Shaping a nanobody against a bacterial acylphosphatase

The surface this nanobody covers is a stretch of beta sheet and its neighbouring loops on an acylphosphatase from Alphaproteobacteria. Aromatic, aliphatic and charged side chains lie side by side there.

Target sequence: MIKKTSIKIVHIFITGRVQGVSYRWWFQKEAEKKKIIGWVRNRTSNRVEAEIAGDESNINEMIKNCKSGPLLAEVENVVINSVDQLTQVNKNIKGIKILETI

Starting nanobody: EVQLVESGGGLVQPGGSLRLSCAASGFTFSDYYMSWVRQAPGKGLEWIGRINFFGIAVYNPSLKSLVTISRDNSKNTLYLQMNSLRAEDTATYYCARPAGPYDPSAYNPPALKYWGQGTTVTVSS

In silico complex, binder last:
């Protein structure tokens, strides 16, 4: 029996006390452990924004972990803005890029 | 001034393949999501897909088996690879850019502000 791996891309916002608590650094390390690629940044109004892609089970687990975040974070919500299925991912993309706050 | 110039269109036989290019200038290409859209003669705009600034693409489900979007940020160029072309793929193909950088929601024609002139693909035997 051949198992198919489902690749998923999600765009999320994380709200609460999530800035100034090393959230983006934690996010980068946590996602990279799960072989998730993408980007993360701070947004105005006390939010963290990300778009990430990876194996569906790993993406689901990453979203679950974002509800807790790093030790000092007080996450109110993880809002899933969009979800898409992918047929392929560019093999040259690695890791999580931390973008400038906007 | 933002400019987008498509090339690579032409006449191709059914079952054939074609690669379109879109040369971008007047903005920091690597900061933008980019889209491909097509318009068949006498029809409305049909979104093909988008690619984020680091190369992850999302496609119209009806077209995803036929197309591959890629980009080369060092050449400021967006690509559309099309395979197994059919007569119904005859259209003008446009590259397009959203209003602002880092905009993951810019995936359909109303969200796209800057457009190229288009390149015409004709699939005929």
């Amino acid at each position: 029996m051949i198992k198919k791996t489902s690749i998923k891309i999600v765009h999320i916002f994380i709200t609460g006390r999530v800035q100034g608590v090393s959230y983006r650094w934690w996010f980068q390390k946590e996602a990279e452990k799960k072989k998730i690629i993408g980007w993360v940044r701070n947004r105005t109004s006390n939010r963290v924004e990300a778009e990430i892609a990876g194996d569906e089970s790993n993406i689901n687990e990453m979203i679950k972990n974002c509800k807790s975040g790093p030790l000092l974070a007080e996450v109110e919500n993880v809002v899933i803005n969009s979800v898409d299925q992918l047929t392929q991912v560019n093999k040259n993309i690695k890791g999580i890029k931390i973008l400038e706050t906007i | 001034e933002v400019q987008l110039v498509e090339s690579g269109g032409g006449l191709v036989q059914p079952g054939g393949s074609l690669r379109l290019s879109c040369a971008a200038s007047g903005f920091t290409f690597s900061d933008y999501y980019m889209s491909w859209v097509r318009q068949a003669p006498g029809k409305g705009l049909e979104w093909i897909g988008r690619i984020n600034f680091f190369g992850i693409a999302v496609y119209n489900p009806s077209l995803k088996s036929l197309v591959t979007i890629s980009r080369d940020n060092s050449k400021n160029t967006l690509y559309l690879q099309m395979n197994s072309l059919r007569a119904e793929d005859t259209a003008t193909y446009y590259c397009a850019r959203p209003a602002g950088p880092y905009d993951p929601s810019a995936y359909n024609p109303p969200a796209l502000k800057y457009w190229g002139q288009g390149t015409t693909v004709t699939v005929s035997s």

Residues are numbered sequentially along each chain, not by an antibody scheme. At the start, the binder's CDR1 hydrogen-bonds to target Trp39 and Glu51. CDR2 also engages both and covers target Ile9, Ile37 and Leu86, while CDR3 reaches target His11, Arg41 and Leu99.

All structures and binding outcomes here are computed predictions, with no measurements behind them. Each round makes substitutions in the template, the best nanobody so far.

1. Q: Tyr107 in CDR3 has no lasting contact with the target. What does p.Tyr107Arg do?
A: Predicted affinity increases, and the substitution enters the template. Arg107 forms a salt bridge with target Asp84. Its long, positive side chain probably exploits a carboxylate that tyrosine leaves unpaired.

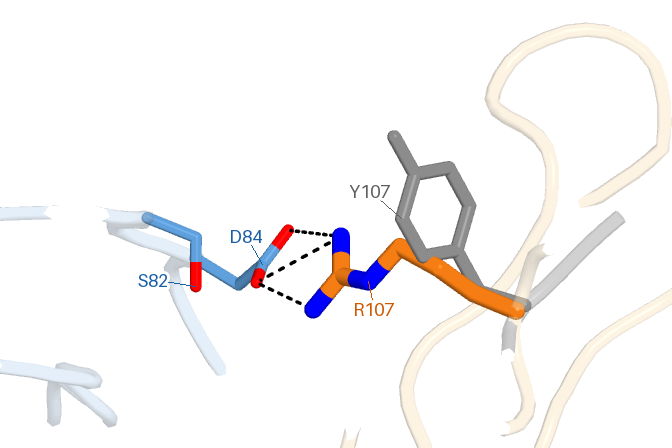
The p.Tyr107Arg site, with the old side chain gray, the new one orange, and target Ser82 and Asp84 blue. Throughout, dashed lines are the polar contacts of just the one model drawn; only those that persist from model to model count as bonds in the text.

2. Q: Tyr33 in CDR1 hydrogen-bonds to target Trp39 and Glu51, Phe54 in CDR2 rests on target Gly38 and Ile93, and Tyr102 in CDR3 contacts target Lys97 and Leu99. How does p.Tyr33Arg/p.Phe54Trp/p.Tyr102Leu fare?
A: It is predicted to bind far more weakly, and the template stands. No reliable pose emerges. Reshaping three aromatic contacts may spoil the fit, but their effects cannot be separated.

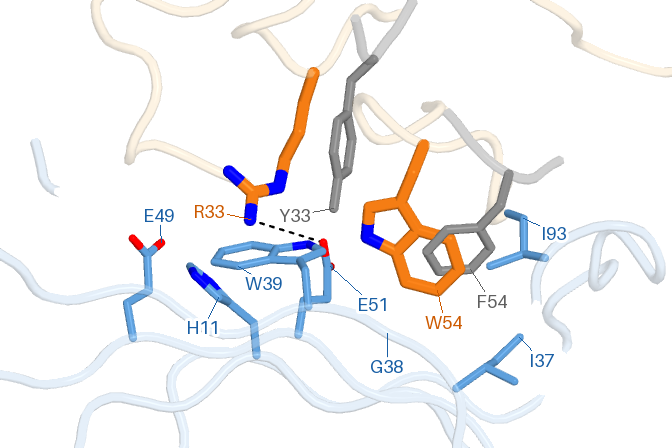
Substitutions p.Phe54Trp and p.Tyr33Arg near target Gly38, Trp39, Glu51 and Ile93.

3. Q: In CDR2, Asn52 grazes target Ile9 and Glu51, Ile56 nestles among target Ile9, Ile37, Leu86 and Val89, and Val58 meets target Asp84. What follows from p.Asn52Leu/p.Ile56Pro/p.Val58Pro?
A: The modelled interface deteriorates, and the variant is dropped. The binder sits differently, with a backbone hydrogen bond between Leu52 and target Asn90 and neither proline steadily engaged. Proline restricts the backbone, so the pair may distort CDR2.

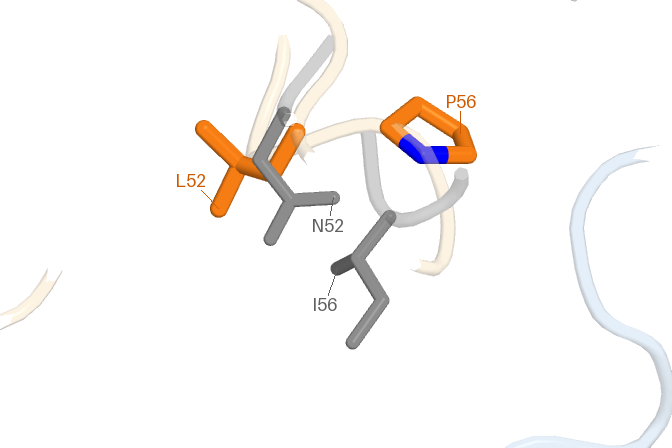
Substitutions p.Ile56Pro and p.Asn52Leu, with the old binder laid onto the new pose.

4. Q: Binder Tyr33 bonds to target Trp39 and Glu51, Ile56 occupies the hydrophobic patch around target Leu86, and Arg107 pairs with target Asp84. What about p.Tyr33Asp/p.Ile56Met/p.Arg107Asn?
A: This set is expected to hurt greatly and is not kept. The binder cannot be placed with confidence. Aspartate may repel target Glu51, and asparagine lacks the charge for a salt bridge.

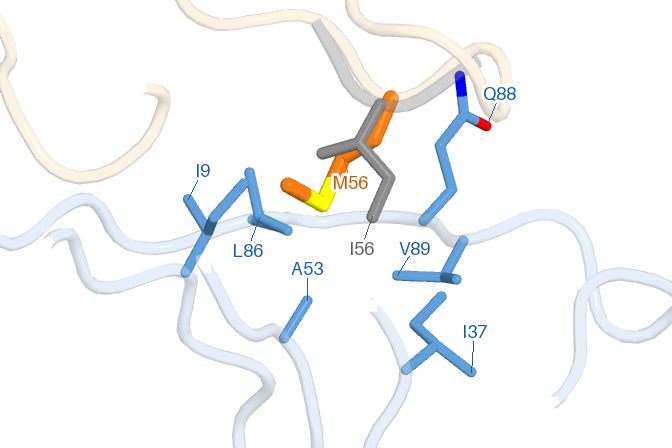
Substitution p.Ile56Met, laid onto the template's pose, near target Ile9, Ile37, Leu86 and Val89.

5. Q: Phe53 in CDR2 leans on target Trp39, while binder Arg107 holds target Asp84. What happens with p.Phe53Lys/p.Arg107His?
A: Predicted affinity decreases sharply, so the template stays. The pose is uncertain. Histidine, shorter and mostly neutral, is probably a poor partner for aspartate, though the new lysine may share the blame.

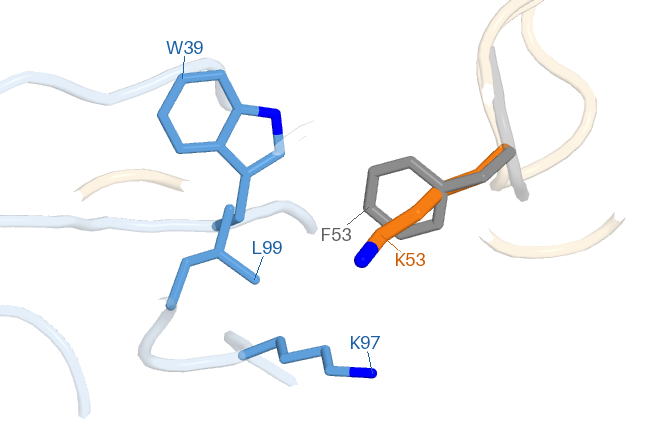
Substitution p.Phe53Lys, laid onto the template's pose, beside target Trp39, Lys97 and Leu99.

6. Q: In CDR2, Arg50 makes a salt bridge with target Glu51, and Val58 touches target Asp84. Where does p.Arg50Tyr/p.Val58Met lead?
A: The variant is predicted to bind much more weakly and is set aside. It finds no convincing placement. Losing the charge pair is a plausible cause, although this round does not isolate it.

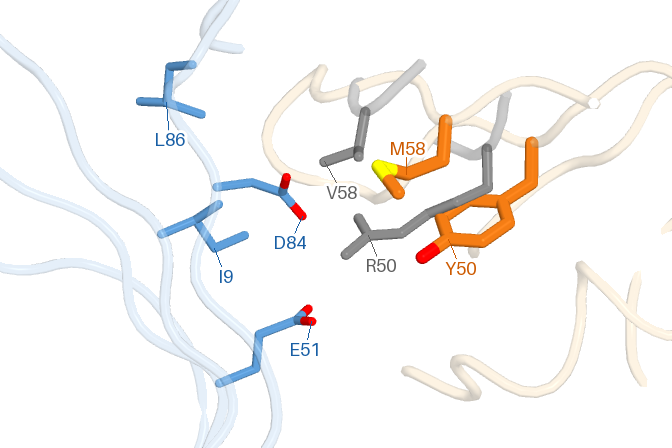
Substitutions p.Val58Met and p.Arg50Tyr with target Ile9, Glu51, Asp84 and Leu86.

7. Q: Binder Tyr33 engages target Trp39 and Glu51. In CDR3, Tyr102 contacts target Lys97 and Leu99, and Pro104 lies against target His11 and Trp39. What does p.Tyr33Lys/p.Tyr102Val/p.Pro104Asn bring?
A: Predicted affinity decreases steeply, and none of these is retained. With no dependable pose, one can only suggest that removing three rings costs both packing surface and rigidity.

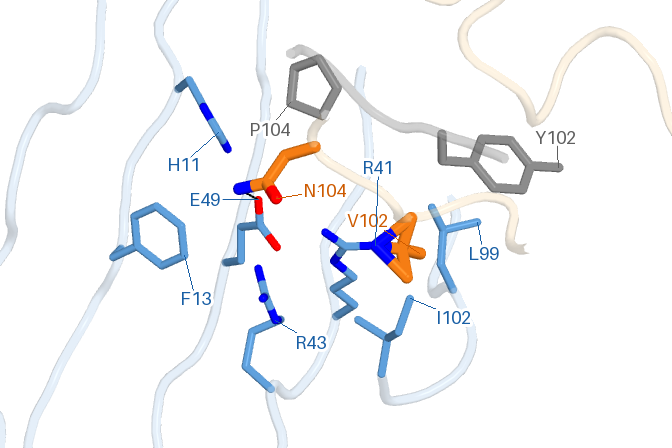
Substitutions p.Tyr102Val and p.Pro104Asn near target His11, Arg41, Glu49 and Leu99.

8. Q: Gly55 in CDR2 just brushes target Ile93, and binder Pro104 sits on target His11 and Trp39. How does p.Gly55Arg/p.Pro104His compare?
A: The pair is expected to hurt, leaving the template as it is. Arg55 finds no steady partner, while His104 touches target His11 and hydrogen-bonds to Glu51. Binder Asn52 also gains a bond to target Glu51, and binder Phe54 reaches target Trp39. These gains do not explain the outcome; proline's shape may matter more.

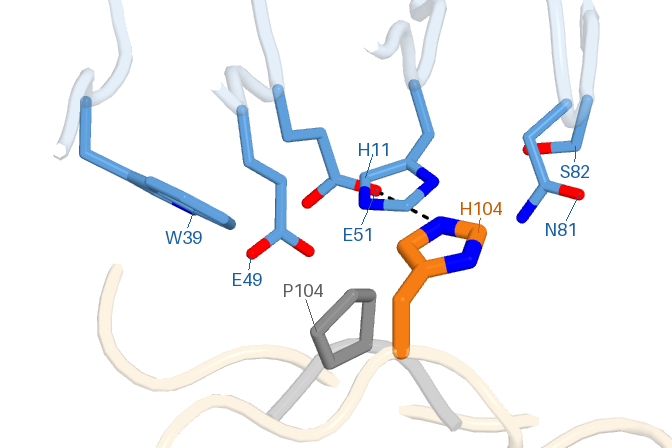
Substitution p.Pro104His among target His11, Trp39, Glu49 and Glu51.

9. Q: Binder Arg50 pairs with target Glu51. What does p.Arg50Asn do alone?
A: The nanobody is predicted to bind far more weakly, so arginine stays. No trustworthy pose remains. Both neutral replacements, asparagine here and tyrosine earlier, fit the idea that this salt bridge anchors the binder.

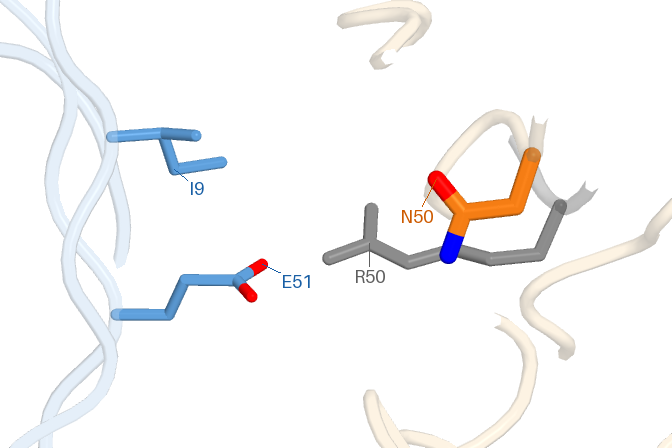
Substitution p.Arg50Asn beside target Ile9 and Glu51.

10. Q: Binder Phe53 touches target Trp39, binder Val58 touches target Asp84, and Gly100 in CDR3 has no regular partner. What comes of p.Phe53Ala/p.Val58Ile/p.Gly100Glu?
A: The modelled interface improves greatly, and all three join the template. Ala53 makes no steady contact, Ile58 still meets target Asp84, and Glu100 forms a salt bridge with target Arg43 while resting against Ile102. Binder Phe54 and Tyr102 now cover target Trp39, and binder Pro101 gains a backbone hydrogen bond with target Arg41. The new charge pair and the repacking may both contribute, but no substitution can be credited alone.

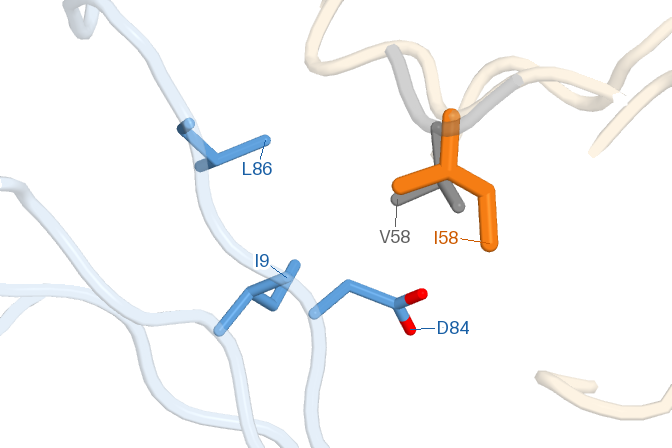
Substitution p.Val58Ile with target Ile9, Asp84 and Leu86.

11. Q: Binder Ile56 contacts target Ile9, Leu86 and Val89, while binder Ile58 and Arg107 both meet target Asp84. What is the effect of p.Ile56Phe/p.Ile58Val/p.Arg107Tyr?
A: Predicted affinity decreases greatly, and the template holds. Phe56 adds contacts with target Ile37 and Ala53, and Val58 still touches target Asp84. However, Tyr107 is disengaged, and binder Glu100 loses target Arg43. The broken salt bridges probably outweigh the extra hydrophobic contact.

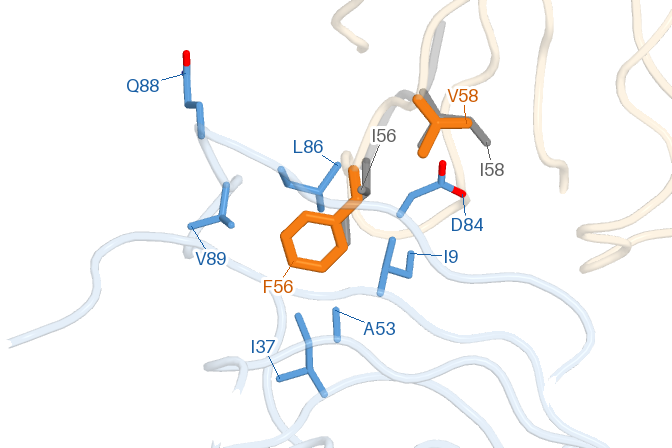
Substitutions p.Ile56Phe and p.Ile58Val near target Ile9, Ile37, Ala53, Asp84 and Leu86.

12. Q: With binder Ile56 against target Ile9, Leu86 and Val89, what does p.Ile56Leu change?
A: Predicted affinity is about the same, and isoleucine remains. Leu56 keeps target Leu86 and Val89 but lets go of Ile9, suggesting that this patch accepts either branching pattern.

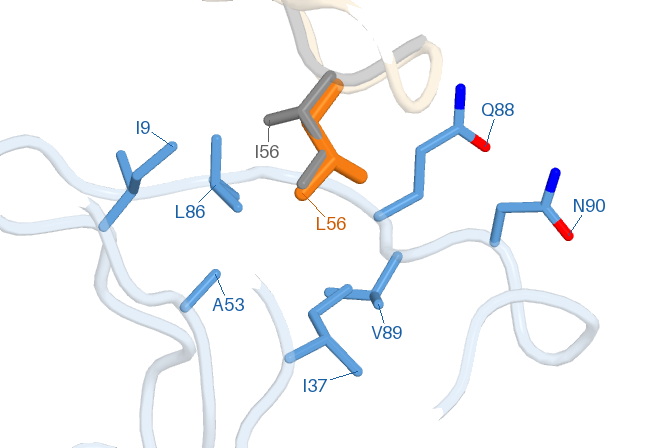
Substitution p.Ile56Leu among target Ile9, Ile37, Leu86 and Val89.

13. Q: Binder Tyr33 hydrogen-bonds to target Trp39 and Glu51, and binder Glu100 engages target Arg43 and Ile102. How does p.Tyr33Gln/p.Glu100Leu turn out?
A: The modelled interface deteriorates severely, and the pair is discarded. Gln33 has no stable contact, and Leu100 keeps only target Ile102. Binder Tyr102 gains a hydrogen bond to target Lys97, apparently too little to replace the lost polar interactions.

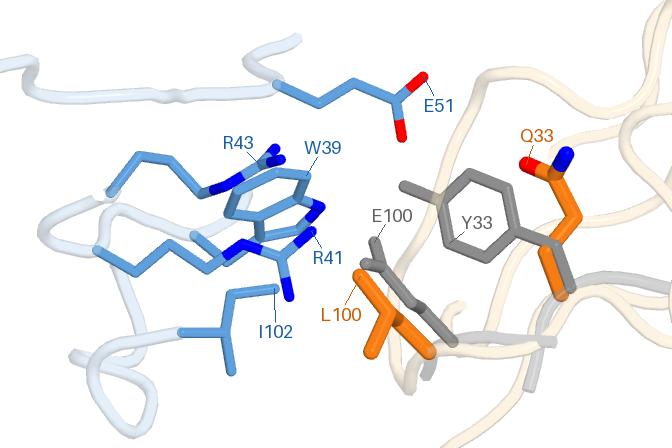
Substitutions p.Glu100Leu and p.Tyr33Gln with target Trp39, Arg43, Glu51 and Ile102.

14. Q: Binder Ile56 lies on target Ile9, Leu86 and Val89, whereas Asn108 in CDR3 lacks a steady contact. What about p.Ile56Leu/p.Asn108Tyr?
A: It is predicted to bind about as tightly as the template, which is kept. Leu56 again touches target Leu86 and Val89, and Tyr108 finds no lasting partner, consistent with little change at the interface.

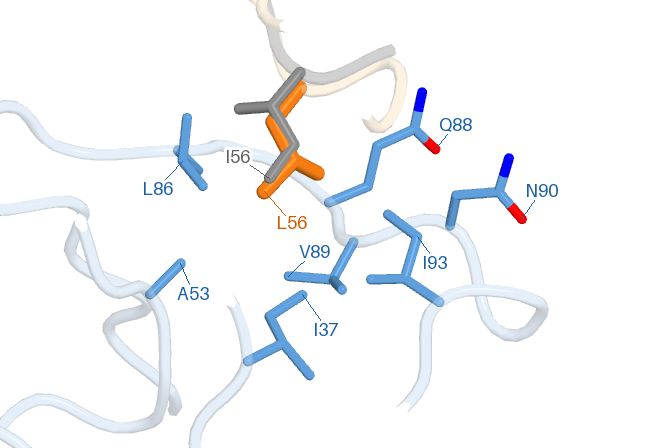
Substitution p.Ile56Leu near target Ile37, Leu86, Val89 and Ile93.

15. Q: Binder Tyr33 bonds to target Trp39 and Glu51, and Ala57 in CDR2 skims target Leu86. Binder Tyr102 lies against target Trp39, Lys97 and Leu99, with a backbone hydrogen bond to Arg41. What does p.Tyr33Thr/p.Ala57Glu/p.Tyr102Leu do?
A: It is expected to hurt badly and goes no further. The complex has no well-defined pose. The smaller residues may fall short of the tyrosines' partners, and glutamate may sit poorly beside a hydrophobic patch.

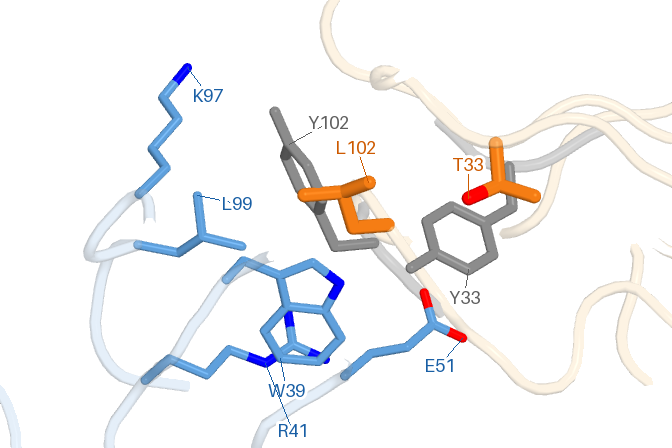
Substitutions p.Tyr102Leu and p.Tyr33Thr with target Trp39, Arg41, Glu51, Lys97 and Leu99.

16. Q: Binder Pro104 fits against target His11, Trp39 and Glu51. What follows from p.Pro104Leu?
A: The variant is predicted to bind much more weakly, so proline stays. Leu104 touches the same residues, but its neighbours suffer: Glu100 loses its salt bridge with target Arg43, Pro101 its backbone bond with target Arg41, and Tyr102 its contact with target Lys97. Proline probably holds CDR3 in the shape those contacts require.

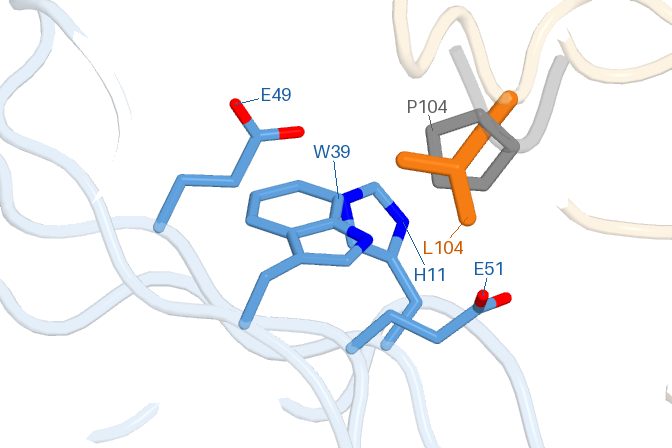
Substitution p.Pro104Leu beside target His11, Trp39, Glu49 and Glu51.

17. Q: Neither Asn108 nor Pro110 in CDR3 touches the target consistently. How does p.Asn108Tyr/p.Pro110Gly fare?
A: Predicted affinity increases, and both enter the template. Neither new residue steadily engages the target, so contacts do not explain the gain. Since Tyr108 shows no evident benefit in round 14, glycine may let the loop relax, alone or together with the tyrosine.

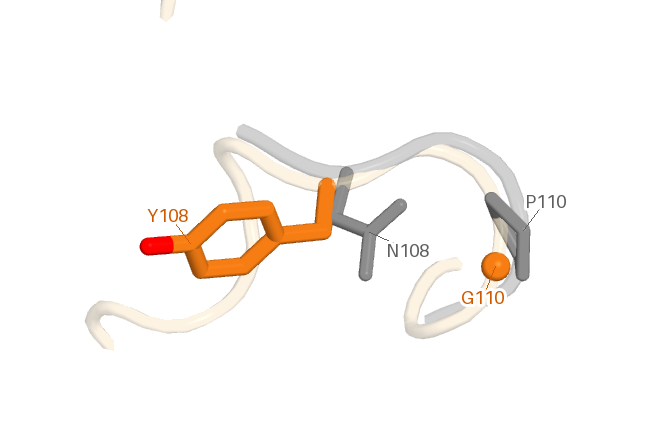
Substitutions p.Asn108Tyr and p.Pro110Gly in close-up.

The best design carries p.Phe53Ala/p.Val58Ile/p.Gly100Glu/p.Tyr107Arg/p.Asn108Tyr/p.Pro110Gly. It is predicted to bind far more tightly than the starting nanobody, and its interface is modelled with confidence.

Final nanobody: EVQLVESGGGLVQPGGSLRLSCAASGFTFSDYYMSWVRQAPGKGLEWIGRINAFGIAIYNPSLKSLVTISRDNSKNTLYLQMNSLRAEDTATYYCARPAEPYDPSARYPGALKYWGQGTTVTVSS

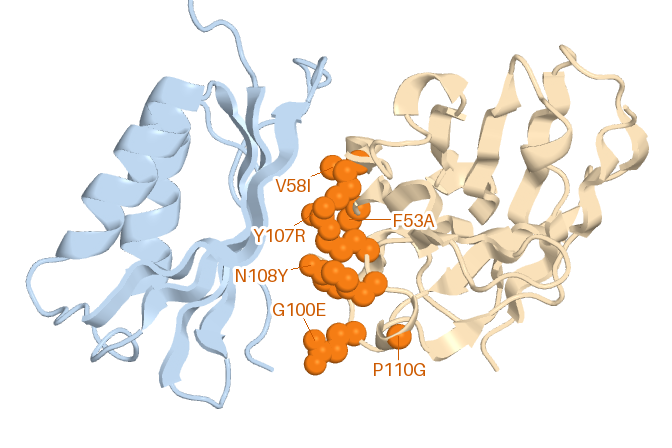
The whole final complex, with the target pale blue, the binder pale orange, and side chains that differ from the start as orange spheres.

What does this target want from a binder? The predictions favor complementary charges around an aromatic centre. Binder Arg50 pairs with target Glu51, binder Arg107 with target Asp84, and binder Glu100 with target Arg43. Single substitutions support both arginines, whereas the glutamate is only tested alongside other changes.

Around target Trp39, the models favor binder Tyr33 for hydrogen bonding, Phe54 and Tyr102 for aromatic packing, and Pro104, which seems to position the CDR3 backbone against target Arg41. Isoleucine or leucine at binder position 56 suits target Leu86 and Val89, and binder Ile58 rests against target Asp84. Alanine is accommodated at binder position 53, and binder Tyr108 with Gly110 is favored without steady target contact.

The predictions argue against removing the paired charges, replacing Pro104, or putting prolines at both 56 and 58. Every variant lacking Tyr33 is also predicted to bind far more weakly, though each carries other substitutions. Added contacts are not expected to help when they come at the cost of salt bridges or loop shape.